# Fitting a nanobody to a mixed polar and hydrophobic site on a monooxygenase family protein

A site that mixes hydrophobic side chains, opposite charges and a glycine-rich loop poses a difficult chemical problem: a binder must cover the nonpolar surface while finding partners for the polar groups it shields from water. The site studied here belonged to an antibiotic biosynthesis monooxygenase family protein from Gammaproteobacteria, and the binder was a 122-residue nanobody. All structures and binding effects were computed rather than measured, and they may be mistaken.

Target sequence: MCILEMVTFTVKMGVTEEHLQALSQDFEKALKREVPGFIRRSLVKSIANNLWIELIWWDSMKSASLALEVVTKTREFDMYCSALLDGGGNDISYFQAISTV

Starting nanobody: QVQLVESGGGVVQAGGSLRLSCAASGSTSNIFRMAWYRQAPGNVRRLVAAIFRSGDVTNYEDSVRGRFTISRDNAENTVSLQMNSLKPEDTAIYYCNVRFVDPEIIGGVQSWGQGTQVTVSS

The predicted pose of the binder on its target:
């Protein structure tokens, strides 16, 4: 049963999309390196406003819960969050996948 | 649960310095960000400075960059804010904030201190 993690954020003034993508890619490398049960990840931006969403798929809620504990100890997480408004990490939600394509 | 105790606020002349301190207790091993916020009368609470677990990744409000320095002591679970070259505009209630992981609560969790008044007179 797959779990979707959704993290909603805005970006600090002066941070470019290119810079954010680079930080996001480094964070993905840390996820793959450190956390068993990672399936895939997408970074998306709202068409309507300056809202960004991290979508992360996990094989279980156990893996998703472990991930937060593990990644918050990495420099890649710290660097990514330092580019976000208000320091990031405020709006994390978890969903159970009922139907997937 | 994380509990926060702030100290170091007070009244100071413009151009002076103050050092705020905040001690965290409870489930402190899971704290990944410590921060100071401030709220001036009639305004919303805003981030002043944040510091992450590594101690060398920081985030500062533009108006305080170069004047304020945030630091943390992971052994003592304290965060400090050294405030130099203080201006009347820095007058506010300063709040300590931490973000931490709680395995029984979905997502990150945060705790706030009670606030400490800083008043800068001209």
């Amino acid at each position: 049963m797959c779990i979707l993690e959704m993290v909603t954020f805005t970006v600090k003034m002066g941070v470019t999309e290119e810079h954010l993508q680079a930080l996001s890619q480094d964070f993905e490398k840390a996820l793959k390196r450190e956390v068993p049960g990672f399936i895939r990840r997408s970074l998306v931006k709202s068409i309507a406003n300056n809202l960004w969403i991290e979508l992360i798929w996990w094989d279980s809620m156990k893996s998703a819960s472990l991930a937060l504990e593990v990644v918050t100890k990495t420099r890649e997480f710290d660097m990514y969050c330092s580019a976000l408004l208000d320091g990031g990490g405020n709006d994390i939600s978890y969903f159970q996948a009922i139907s997937t394509v | 649960q994380v509990q926060l105790v702030e100290s170091g606020g007070g009244v100071v002349q413009a151009g002076g310095s103050l050092r705020l301190s905040c001690a965290a207790s409870g489930s402190t091993s899971n704290i990944f960000r410590m921060a100071w916020y401030r709220q001036a009368p009639g305004n919303v609470r805003r981030l002043v400075a944040a510091i992450f677990r590594s101690g060398d990744v920081t985030n500062y409000e533009d108006s305080v960059r170069g004047r304020f320095t945030i630091s943390r002591d992971n052994a003592e679970n304290t965060v400090s804010l050294q405030m130099n070259s203080l201006k009347p505009e820095d007058t506010a209630i300063y709040y300590c904030n931490v973000r931490f992981v709680d395995p029984e609560i979905i997502g990150g969790v945060q705790s706030w201190g009670q606030g400490t008044q800083v008043t800068v007179s001209s």

Residues were numbered sequentially along each chain, without an antibody numbering scheme. In the starting model, the binder's CDR1 and CDR2 loops met the largely helical target stretch from Thr72 to Ser82, while CDR3 reached target Leu68, Glu69, Asn90 and Tyr94. Each variant was made from, and compared with, the best design so far, termed the current lead.

## 1. V57A, R99D and I106D

The CDR2 edit V57A, with R99D and I106D in CDR3, was predicted to weaken binding greatly. Binder Val57 had rested against target Asp78 and Met79, Arg99 had hydrogen-bonded to target Asn90, and Ile106 had met target Tyr94. The variant could not be placed reliably, so lost packing and added negative charge were only plausible causes.

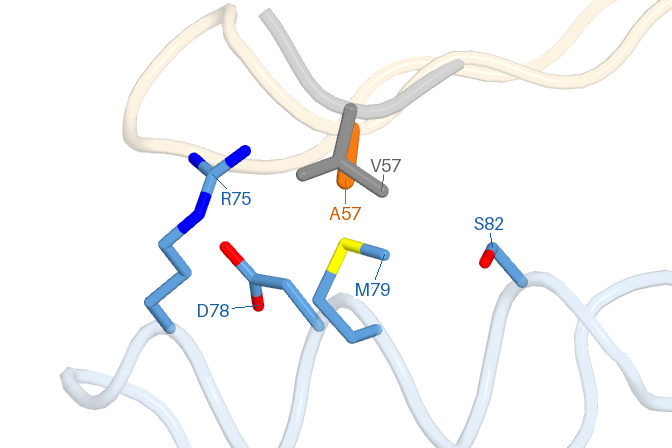
V57A overlaid on the earlier pose near target Arg75, Asp78, Met79 and Ser82, with the old side chain gray, the new orange and the target blue. Dashes in these pictures mark polar contacts in a single prediction; the description keeps to bonds found in a majority of the models.

## 2. F52W

The binder carrying F52W in CDR2 outperformed the current lead in predicted binding. Tryptophan kept the phenylalanine's contacts with target Asp78, Cys81 and Ser82 and also reached Gly87. Its larger ring probably bridged helix and loop, where glycine leaves the backbone accessible. This variant became the current lead.

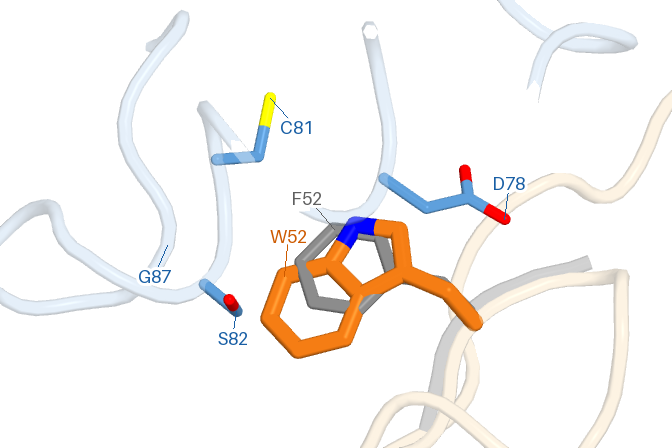
F52W beside target Asp78, Cys81, Ser82 and Gly87.

## 3. N30G

Benchmarked against the current lead, N30G ranked about equally for predicted binding. Neither residue at this CDR1 position engaged the target consistently, so there was apparently little to lose. The edit was not kept.

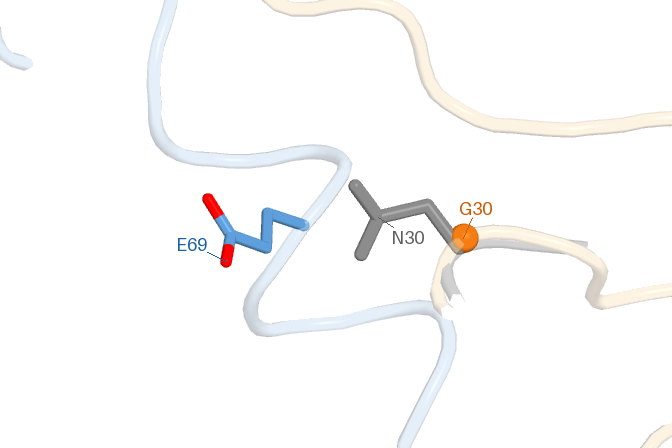
N30G near target Glu69.

## 4. N59D and Q110R

N59D in CDR2 and Q110R in CDR3 together strengthened modelled binding. Binder Asp59 formed a salt bridge with target Lys12, replacing a neutral hydrogen bond, and binder Arg65 no longer lay near that like charge. Where Gln110 had grazed target Asn90, arginine hydrogen-bonded to it and to the Gly88 backbone. Either edit could have supplied the gain, and both were carried forward.

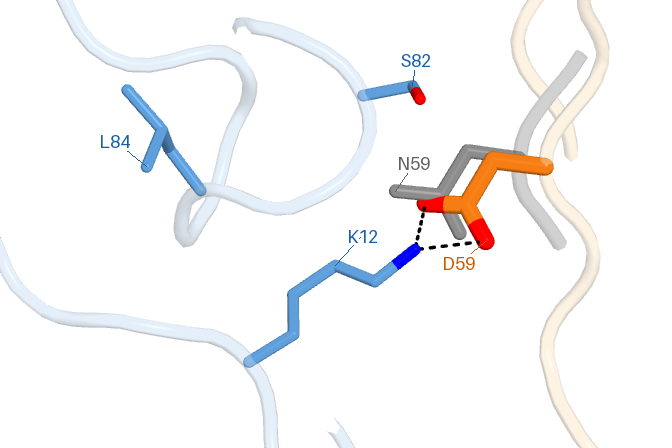
N59D with target Lys12, Ser82 and Leu84.

## 5. R33K and R99K

With R33K in CDR1 and R99K in CDR3, the binder fell far below the current lead in predicted binding. Arg33's salt bridge with target Asp86 gave way to a backbone hydrogen bond. Lys99 bonded to target Gly88 and Asn90 but lost the arginine's bond to the Gly87 backbone. Since charge was conserved, arginine's broad guanidinium group probably mattered at one or both positions.

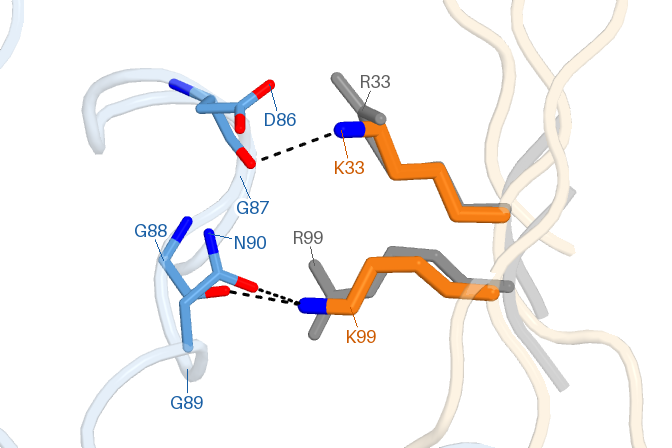
R99K and R33K along target Asp86, Gly87, Gly88, Gly89 and Asn90.

## 6. I106V

The I106V variant ranked about level with the current lead for computed binding. Although smaller by a methylene group, this CDR3 side chain still lay against target Tyr94, suggesting that the extra carbon added little. The lead was unchanged.

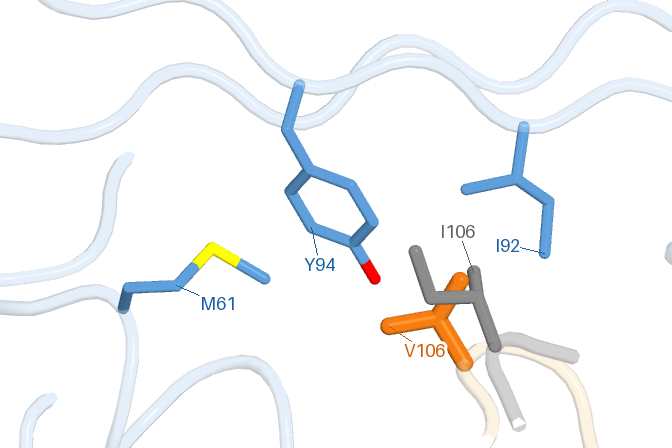
I106V near target Met61, Ile92 and Tyr94.

## 7. R33Y, D56K and P103T

R33Y, D56K and P103T, one in each CDR, weakened predicted binding. Binder Tyr33 leaned on target Gly87 but gave up the salt bridge to Asp86. Lys56 replaced the acidic partner of target Arg75 with a like charge, while Thr103 lost only a glancing contact with target Ser65. The broken charge pairs seemed the likeliest cause, despite new hydrogen bonds elsewhere.

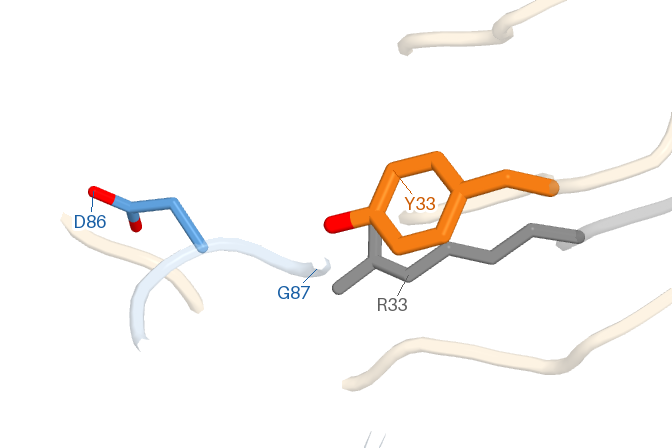
R33Y beside target Asp86 and Gly87.

## 8. G108M

The binder carrying G108M in CDR3 roughly matched the current lead in modelled binding. Glycine had scarcely reached target Leu68, whereas methionine settled against Leu68, Phe77 and Ile92. Binder Arg53 meanwhile lost its hydrogen bond to target Thr72, but the contacts did not clearly explain why the added packing brought no gain. The edit was set aside.

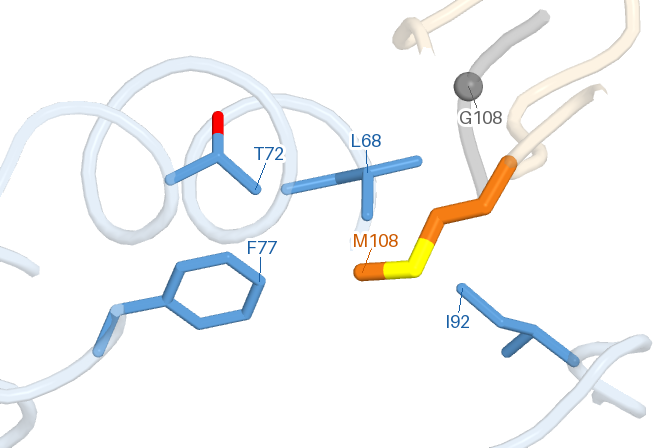
G108M among target Leu68, Thr72, Phe77 and Ile92.

## 9. F32V, R33A and G107S

Against the current lead, the variant with F32V, R33A and G107S ranked far lower for predicted binding. In CDR1, Val32 still met target Thr72 but no longer Phe77, and Ala33 could not pair with target Asp86. CDR3 position 107 remained marginal. Shortening the neighbouring CDR1 side chains probably removed both aromatic and electrostatic support.

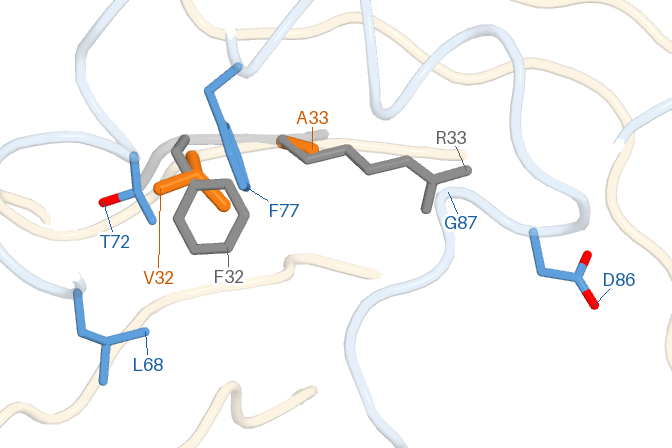
F32V and R33A with target Leu68, Thr72, Phe77, Asp86 and Gly87.

## 10. R53H

The CDR2 edit R53H left predicted binding essentially as it was. Histidine lost the arginine's hydrogen bond to the target Thr72 backbone, while binder Asn30 gained one to that residue. The original bond appeared dispensable or replaceable, and the lead stood.

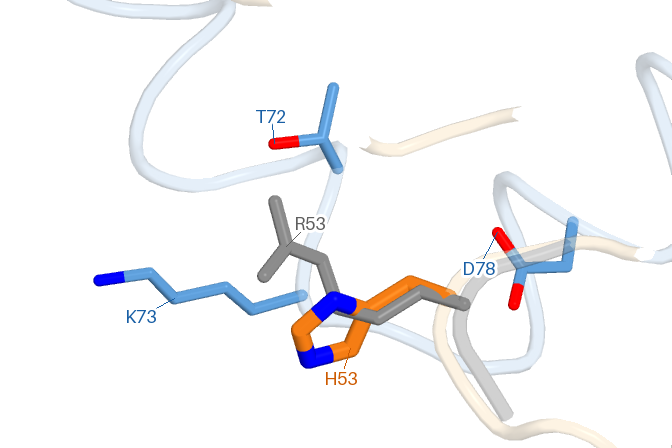
R53H near target Thr72, Lys73 and Asp78.

## 11. I106V, G108M and R110Q

Carrying I106V, G108M and R110Q in CDR3, the binder surpassed the current lead in predicted binding. Val106 reached target Met61 and Ser65 as well as Tyr94, and Met108 covered target Leu68, Phe77, Asn90 and Ile92. Restoring Gln110 removed hydrogen bonds to target Gly88 and Asn90, but binder Arg99 gained a salt bridge with target Asp86.

Neither I106V nor G108M had helped alone, so the gain may have come from the reversion or from the edits jointly reseating CDR3. All three were carried forward.

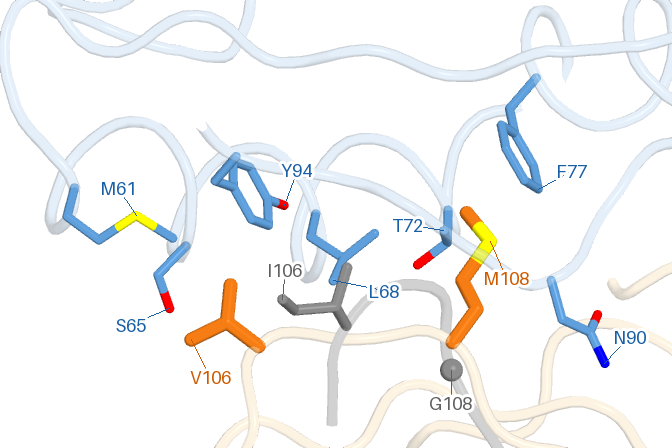
I106V and G108M with target Met61, Ser65, Leu68, Thr72, Phe77, Asn90 and Tyr94.

## 12. F32N, R53Y and V57E

The variant combining F32N, R53Y and V57E ranked far below the current lead for computed binding. Binder Asn32 only skimmed target Thr72 and Phe77, and target Asp86 lost its bonds to binder Arg33 and Tyr37. Tyr53 kept contact with target Lys73, and Glu57 even gained a salt bridge with target Arg75. The losses apparently outweighed these CDR2 interactions.

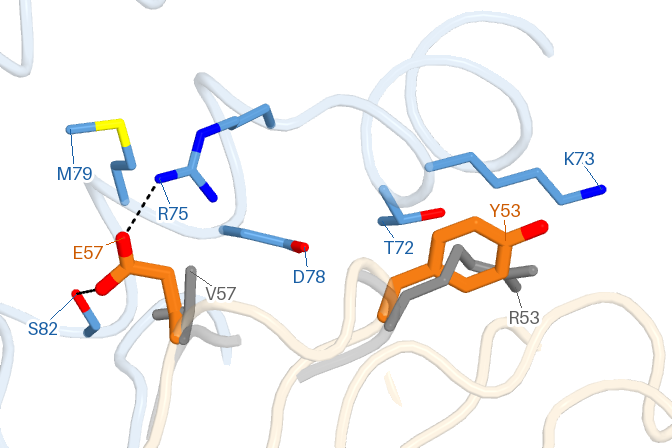
V57E and R53Y with target Thr72, Lys73, Arg75, Asp78, Met79 and Ser82.

## 13. F32M, R33H and S54N

F32M and R33H in CDR1, with S54N in CDR2, sharply weakened predicted binding. In the lead, Phe32 had covered target Thr72 and Phe77, Arg33 had paired with target Asp86, and Ser54 had hydrogen-bonded to target Asp78. No dependable model of the new complex emerged, so which interactions failed remained unknown.

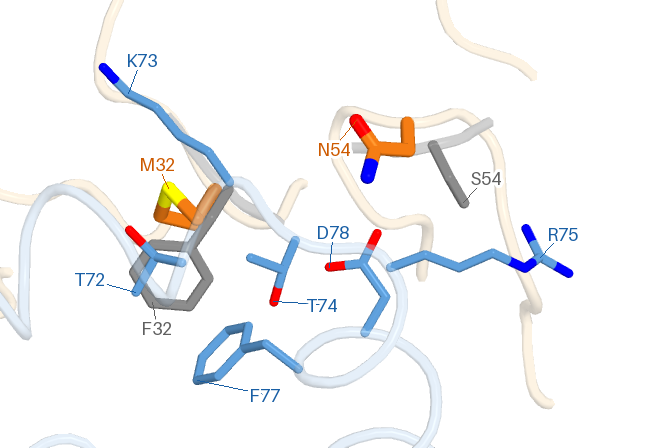
F32M and S54N overlaid on the earlier pose near target Thr72, Lys73, Thr74, Arg75, Phe77 and Asp78.

## 14. S54M and M108L

The binder bearing S54M and M108L was predicted to bind about as well as the current lead. Met54 lacked the serine hydroxyl but kept its backbone bond to target Asp78 and reached Thr74 and Arg75. Leu108 retained target Leu68, Asn90 and Ile92 while losing Phe77. Gains and losses may have cancelled, and neither edit was kept.

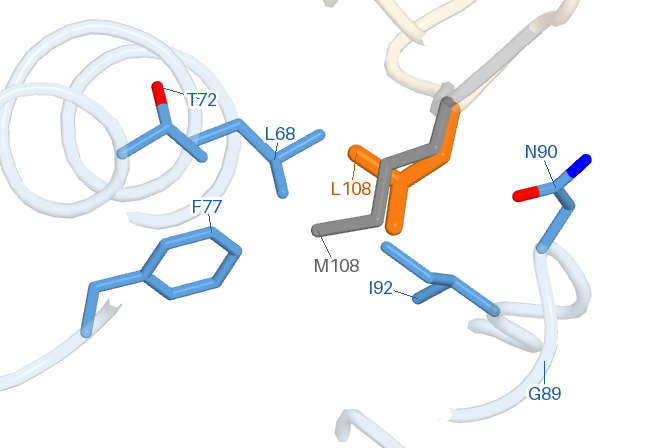
M108L among target Leu68, Thr72, Phe77, Gly89, Asn90 and Ile92.

## 15. D56W and V106F

Compared with the current lead, the D56W and V106F variant ranked much lower for modelled binding. Binder Trp56 forfeited the salt bridge with target Arg75, and Phe106 kept target Met61 and Ser65 but lost Tyr94. The larger rings seemed poor substitutes for a charge partner and a compact side chain, although their effects could not be separated.

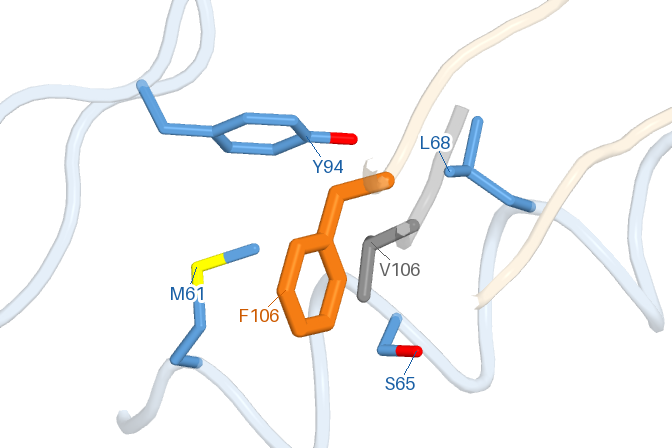
V106F near target Met61, Ser65, Leu68 and Tyr94.

## 16. D59N, G107S and M108F

D59N in CDR2, with G107S and M108F in CDR3, left expected binding about the same. Binder Asn59 lost the salt bridge with target Lys12, whereas Ser107 bonded to the target Asn90 backbone and Phe108 added target Thr72 to the methionine's contacts. These changes may have offset one another, and the lead was retained.

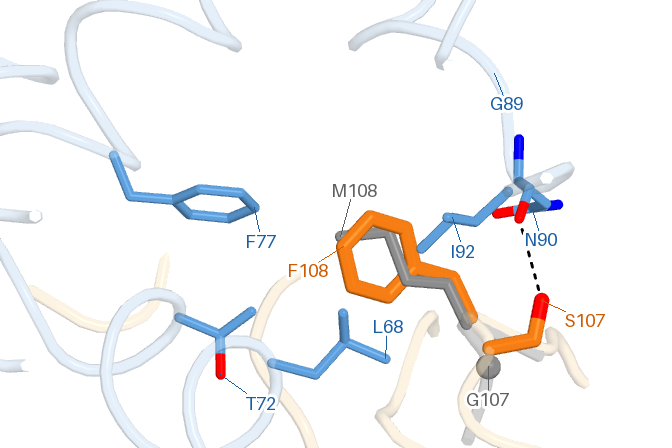
M108F and G107S with target Leu68, Thr72, Phe77, Gly89, Asn90 and Ile92.

## 17. R33K and M108V

The binder carrying R33K and M108V underperformed the current lead in predicted binding. Lys33 again bonded to the backbone of target Asp86 in place of the salt bridge. Val108, probably too short, kept target Asn90 but lost Leu68, Phe77 and Ile92. Either change could have caused the decline.

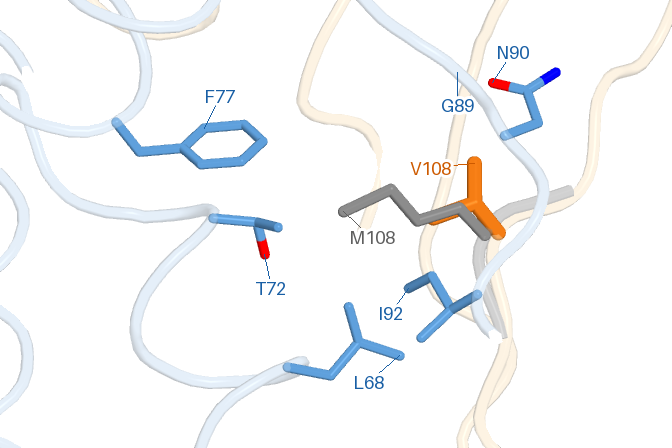
M108V near target Leu68, Thr72, Phe77, Gly89, Asn90 and Ile92.

## The resulting design and the preferences of the site

Variant 11 was the best design overall and ranked far above the start for predicted binding. Its net edits were F52W, N59D, I106V and G108M.

Final nanobody: QVQLVESGGGVVQAGGSLRLSCAASGSTSNIFRMAWYRQAPGNVRRLVAAIWRSGDVTDYEDSVRGRFTISRDNAENTVSLQMNSLKPEDTAIYYCNVRFVDPEIVGMVQSWGQGTQVTVSS

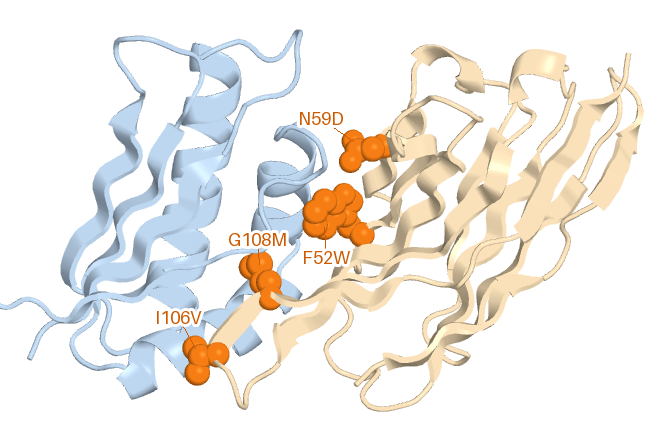
The final complex, with the target pale blue, the binder pale orange and side chains differing from the start as orange spheres.

The predictions favored aromatic residues against the target's helical surface: Phe32 on target Thr72 and Phe77, and Trp52, the only gain traced to a single edit, reaching to target Gly87. In CDR3, they favored a compact aliphatic residue at 106 beside target Tyr94, together with a sizeable hydrophobic one at 108 against target Leu68 and Ile92. Methionine served at 108, and variants containing leucine or phenylalanine ranked similarly.

Among polar contacts, the models favored binder Arg33, framework Tyr37 and Arg99 around target Asp86, and Asp56 opposite target Arg75. Binder Asp59 suited target Lys12 but appeared replaceable, and binder positions 30 and 53 each tolerated a substitution. Every variant that replaced binder Phe32, Arg33, Asp56 or Arg99 fared worse, although none of these was changed alone. The predictions therefore argued against removing that ring or those charges, and even against exchanging those arginines for lysine.